Student: The target is a YdhG-like domain-containing protein from Flavobacteriia, and the site spans strands, loops and nearby helices.

Its sequence is: MVNKTQPNNEPVVTYLNTIEPQQKRQDCLRLLEIMEDVMGEKARMWGDMIGVGTYHYKYETGREGDFFIIGFAPRSKNISIYATAYNEQLDKKKADLGKVKLGKSCIYINKLSDISEDKLRVVLKESIIINKERYP

The starting antibody Fv is: VH: QVQLVQSGAELKKPGASVKLSCKASGYTSPGLSISWVKQATGQGLEWIGEIDPPLGDTYYNEKFKGRATLTADKSTSTAYMELRSLRSEDSAVYFCARTDLLTDSSIWGTGTTVTVSS VL: DIQMTQSPSSLSASVGDRVTITCKASDHTNYPVAWYQQKPGQAPRLLISGDGELETGVPSRFSGSGTGKDYTLTISSLQPEDFATYYCQQLYRYSWTFGGGTKVEIK

Tutor: Numbering runs sequentially along each chain. All structures, and every judgment of whether binding rises, falls or holds, are computed rather than measured.

Student: What does heavy-chain L55W/light-chain P32V do?

Tutor: Predicted affinity is much higher, and this becomes the working design. In CDR-L1, valine keeps proline's contact with target L102 and trades G103 for K101 and Y108. It also forms a backbone hydrogen bond with L102, plausibly because it has the amide hydrogen that proline lacks. The CDR-H2 tryptophan keeps target R134 but loses Y86. This mutant alone cannot divide the credit.

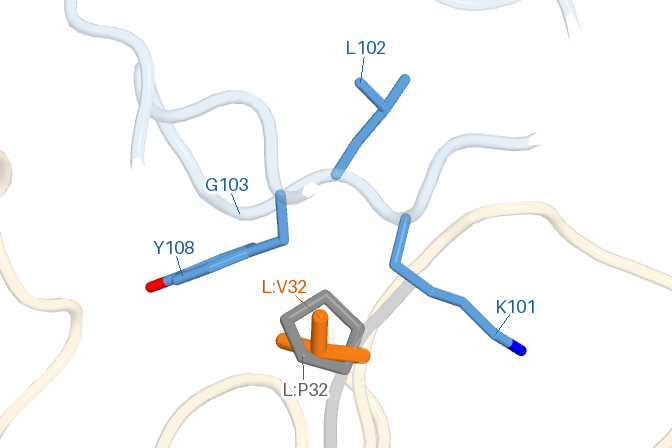
Light-chain P32V, with the old side chain gray, the new one orange, and target K101, L102, G103 and Y108 blue. The close-ups each come from a single predicted structure, whose polar contacts are dashed; some don't hold up in repeat predictions, and the text doesn't count them.

Student: How about heavy-chain E50I/light-chain N30F?

Tutor: It is predicted to bind far worse. Isoleucine removes the CDR-H2 salt bridge to target K104. In CDR-L1, phenylalanine rests against target A95 but loses asparagine's hydrogen bond to that backbone. Either lost polar interaction could be costly.

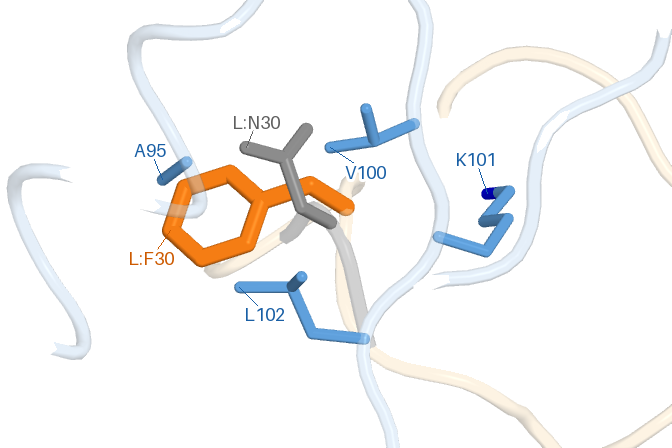
Light-chain N30F with target A95, V100, K101 and L102.

Student: And light-chain N30K/G50A?

Tutor: Predicted affinity is about the same, so the working design stays. Lysine hydrogen bonds to the backbone of target A95 and G98, while alanine in CDR-L2 loses a faint contact with Y108. A salt bridge from heavy-chain D52 to target K104 also disappears, so gains and losses may cancel.

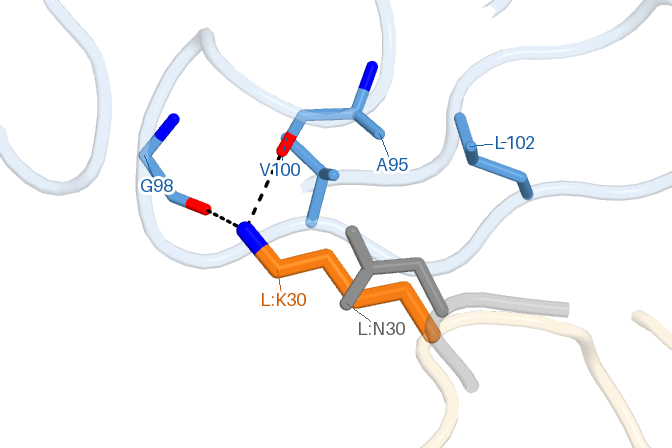
Light-chain N30K with target A95, G98, V100 and L102.

Student: What about heavy-chain T103V/light-chain G50D?

Tutor: The calculation disfavors it. Aspartate lies against target Y108, but CDR-H3 position 103 loses its backbone hydrogen bond to that tyrosine. That loss, or the cost of partly burying a charge, may be responsible.

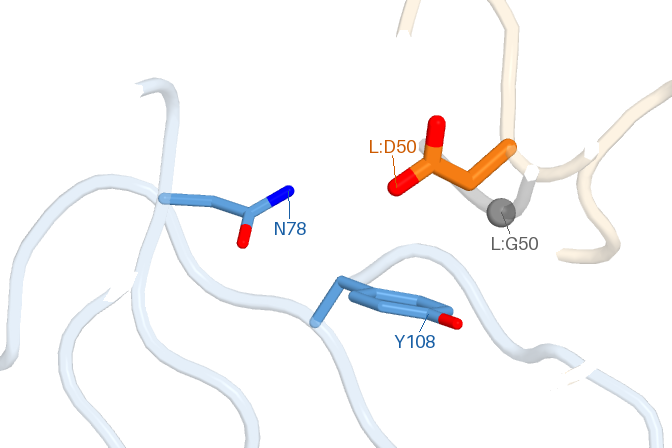
Light-chain G50D with target N78 and Y108.

Student: How does heavy-chain G31K/P54L fare?

Tutor: It is computed to be favorable, and both mutations are kept. In CDR-H1, lysine reaches target F67 and T84, where glycine has no stable contact. In CDR-H2, leucine retains target Y59 and adds Y135. Both longer side chains seem to cover more aromatic surface, and heavy-chain D57 gains a salt bridge to target R134.

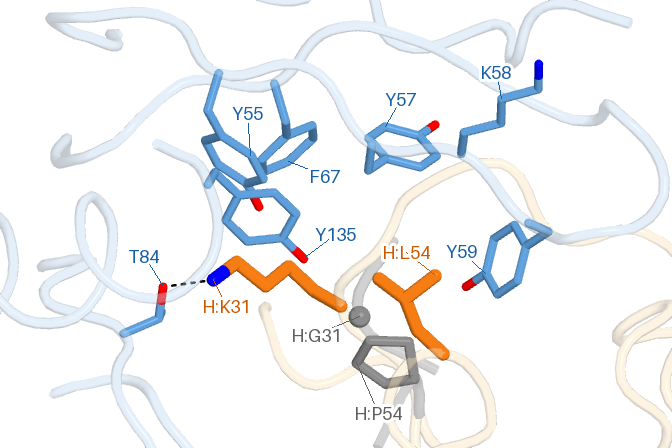
Heavy-chain G31K/P54L with target Y57, Y59, F67, T84 and Y135.

Student: What happens with heavy-chain P30Y/D104E?

Tutor: Predicted affinity is lower. Tyrosine in CDR-H1 meets target Y55, Y57 and F67, as proline does, and glutamate in CDR-H3 preserves the hydrogen bonds to target Y108 and the K104 backbone. The contacts do not explain the drop.

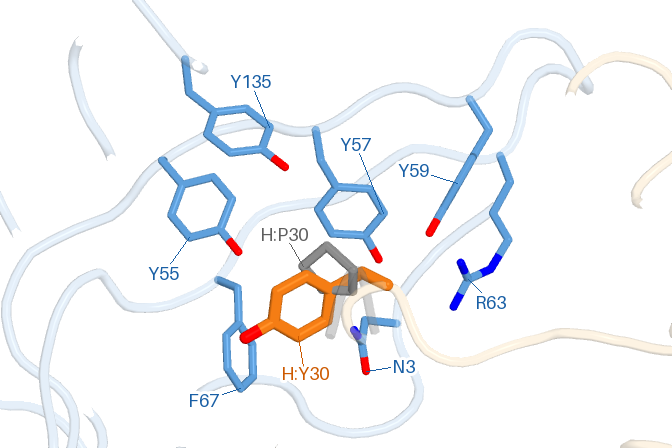
Heavy-chain P30Y with target Y55, Y57, Y59 and F67.

Student: And heavy-chain T99E/D104Y?

Tutor: This CDR-H3 mutant is predicted to bind worse. Glutamate gains a salt bridge to target K104, but tyrosine gives up aspartate's hydrogen bonds and finds no lasting partner. The new charge pair apparently cannot make up for them.

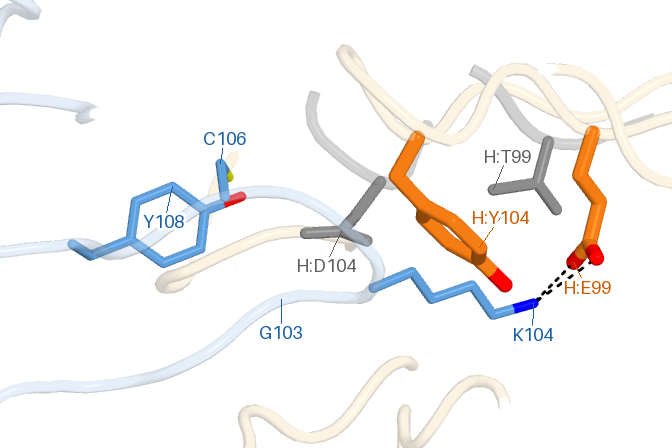
Heavy-chain T99E/D104Y with target G103, K104, C106 and Y108.

Student: What of heavy-chain W55L/L101E?

Tutor: The calculation favors it, making it the working design. Position 55 returns to leucine and still touches target R134 and Y135, though without the hydrogen bond to Y135. In CDR-H3, glutamate leaves target Y86, stays against K104, and hydrogen bonds to S105 through its side chain instead of its backbone. An acid may suit that lysine's surroundings. Tryptophan being dispensable also hints that light-chain P32V drives the earlier gain.

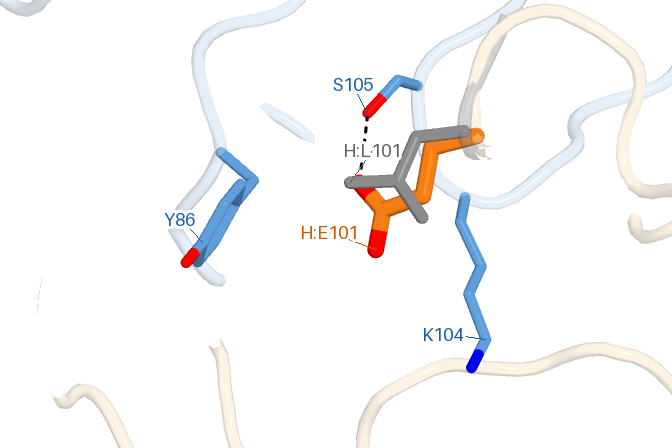
Heavy-chain L101E with target Y86, K104 and S105.

Student: What does light-chain G50V/W96Y do?

Tutor: It is computed to be roughly neutral and is not kept. Valine sits more fully against target Y108, and the CDR-L3 tyrosine adds a hydrogen bond to K104. Light-chain D51 and L91 lose their respective contacts with those same residues, perhaps offsetting the gains.

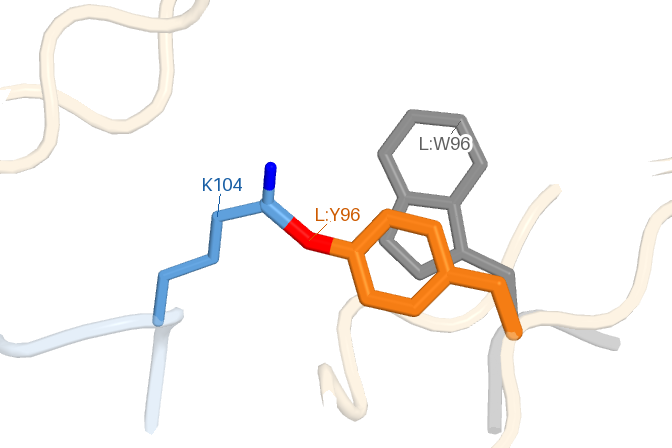
Light-chain W96Y with target K104.

Student: And heavy-chain K31N/E101L?

Tutor: Predicted binding hardly changes, so the working design stands. Asparagine only grazes target F67 and T84, while leucine recovers Y86. This cautions against crediting heavy-chain K31 or E101 alone for the earlier improvements.

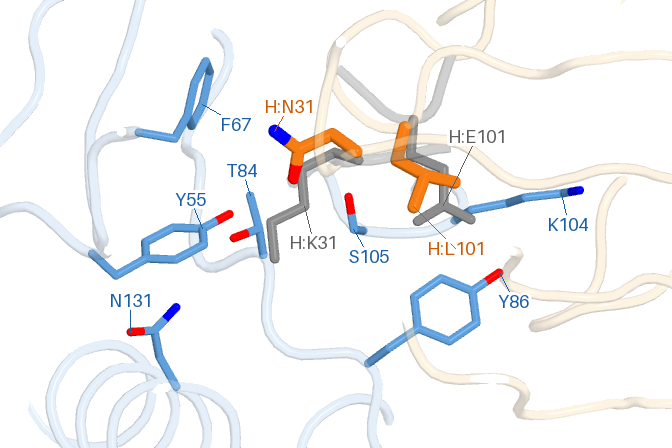
Heavy-chain K31N/E101L with target F67, T84, Y86, K104 and S105.

Student: How about heavy-chain L54P/light-chain L91I?

Tutor: The calculation finds little difference, and neither is adopted. Proline exchanges target Y57, Y59 and Y135 for Y86, while isoleucine in CDR-L3 still touches K104. New CDR-H1 backbone hydrogen bonds to target Y59 and R63 may compensate.

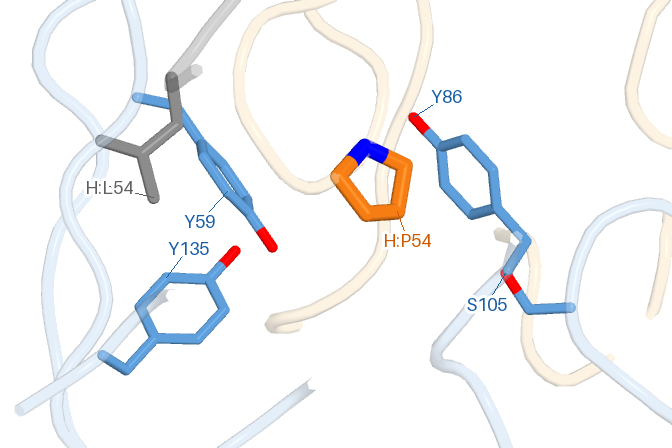
Heavy-chain L54P, with the old binder overlaid on the new pose, beside target Y59, Y86, S105 and Y135.

Student: What comes of heavy-chain T99W/L102V?

Tutor: It is strongly disfavored by the calculation. Tryptophan leans on target K104, but the shorter valine in CDR-H3 keeps only M49 and Y82, losing F67. Heavy-chain K31 also loses target T84. An underfilled hydrophobic patch is a plausible cause, as is crowding by tryptophan.

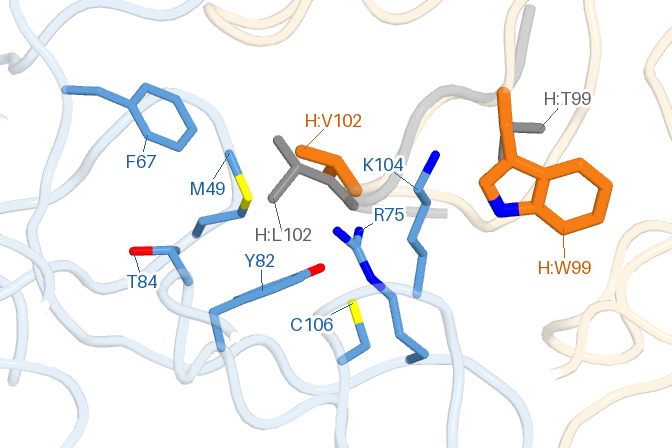
Heavy-chain T99W/L102V with target M49, F67, Y82, T84 and K104.

Student: And light-chain T29D/Y31L?

Tutor: Predicted affinity falls. In CDR-L1, aspartate loses a slight contact with target K101, and leucine fails to replace tyrosine against L102. The ring may be needed for reach, although heavy-chain hydrogen bonds to target Y86 and K104 vanish too.

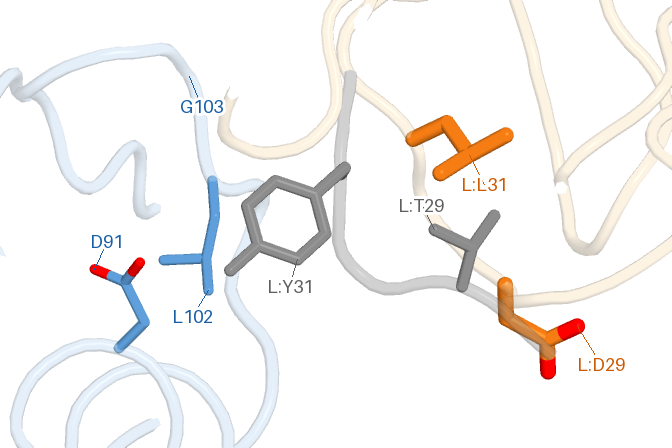
Light-chain T29D/Y31L with target D91, L102 and G103.

Student: What about heavy-chain Y27N/light-chain D51P?

Tutor: It is predicted to bind about as well, and is not carried forward. Asparagine in CDR-H1 swaps contact with target Y59 for a hydrogen bond to R63. Proline in CDR-L2 touches target K101 and Y108 just as aspartate does, suggesting that charge is optional there.

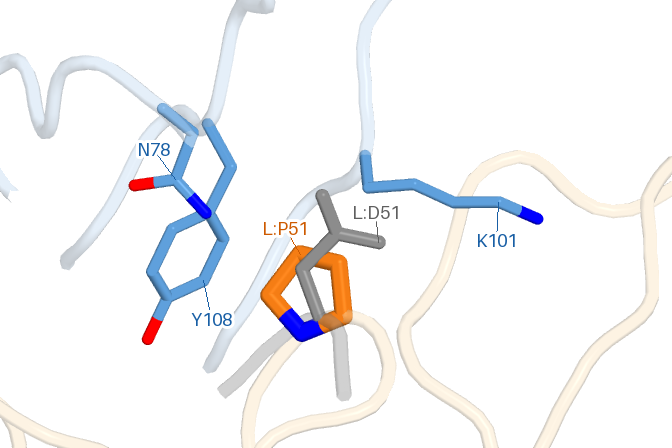
Light-chain D51P with target N78, K101 and Y108.

Student: How does heavy-chain S29D/E101D do?

Tutor: It is computed to be unfavorable. The CDR-H1 aspartate adds hydrogen bonds to target K4, T5 and Y59. However, the shorter acid at 101 bonds to target S105 only backbone to backbone, and heavy-chain D52 and D57 lose their hydrogen bonds to target Y86. Those losses may outweigh the new bonds.

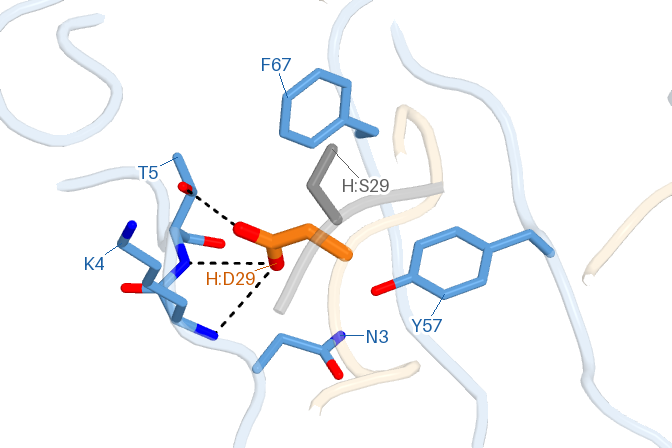
Heavy-chain S29D with target N3, K4, T5, Y57 and F67.

Student: And heavy-chain S33M/light-chain N30H?

Tutor: That mutant is predicted to bind worse. Methionine in CDR-H1 touches target Y86 but gives up serine's hydrogen bond to K104. Histidine loses the bond to the target A95 backbone, as phenylalanine does. These bonds may matter more than the salt bridge that heavy-chain E101 gains with target K104.

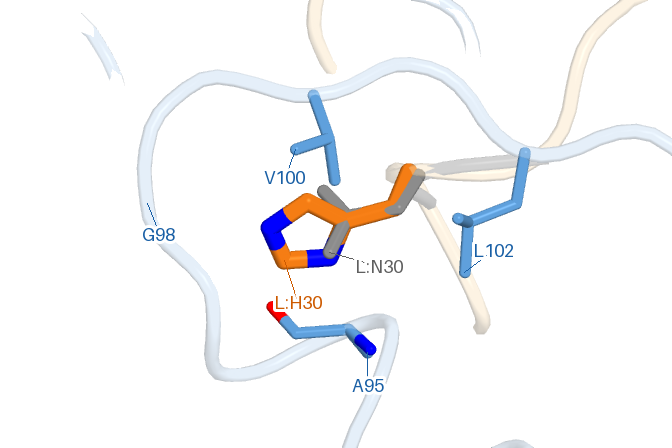
Light-chain N30H with target A95, G98, V100 and L102.

Student: What does heavy-chain P30I/light-chain Y94E do?

Tutor: Predicted affinity is much lower. Isoleucine retains target Y57 and F67. In CDR-L3, glutamate touches target Y86 but loses tyrosine's contact with E88 and hydrogen bond to D91. Repulsion from those acids is plausible, though losing proline's rigidity could also contribute.

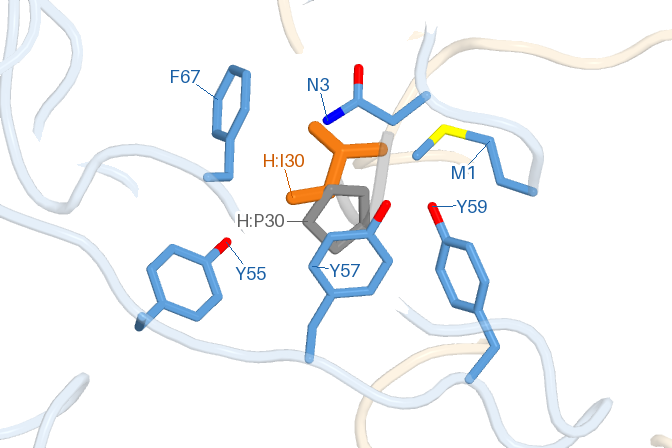
Heavy-chain P30I with target Y55, Y57, Y59 and F67.

Student: Which design is best overall?

Tutor: The working design, carrying heavy-chain G31K/P54L/L101E and light-chain P32V. It is predicted to bind far better than the start, with a confidently modelled interface.

Its sequence is: VH: QVQLVQSGAELKKPGASVKLSCKASGYTSPKLSISWVKQATGQGLEWIGEIDPLLGDTYYNEKFKGRATLTADKSTSTAYMELRSLRSEDSAVYFCARTDELTDSSIWGTGTTVTVSS VL: DIQMTQSPSSLSASVGDRVTITCKASDHTNYVVAWYQQKPGQAPRLLISGDGELETGVPSRFSGSGTGKDYTLTISSLQPEDFATYYCQQLYRYSWTFGGGTKVEIK

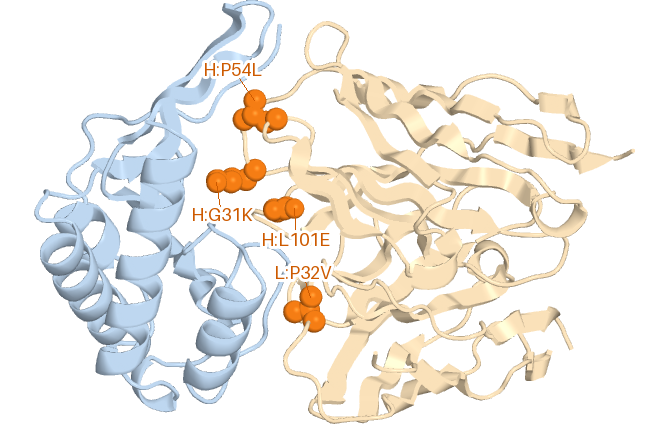
The final complex, with the target pale blue, the binder pale orange, and side chains that differ from the start as orange spheres.

Student: So what does this target want from a binder?

Tutor: The predictions favor a close fit around target K101 through S105, although paired mutations make each preference an inference. Target K104 is met by acidic heavy-chain E50 and small, polar S33, while heavy-chain D104 bonds to its backbone and to target Y108. Along target L102, the favored light-chain residues are valine at 32, an aromatic ring at 31, and a donor at 30, such as asparagine or lysine, that reaches the target A95 backbone.

On the target's hydrophobic surface, they favor heavy-chain P30 against Y57 and F67, and heavy-chain L102 against M49, F67 and Y82. Heavy-chain positions 27, 31 and 54 and light-chain 51 appear more tolerant.

They argue against placing an acid near target E88 and D91, shortening heavy-chain L102, or trading established hydrogen bonds and salt bridges for extra bulk.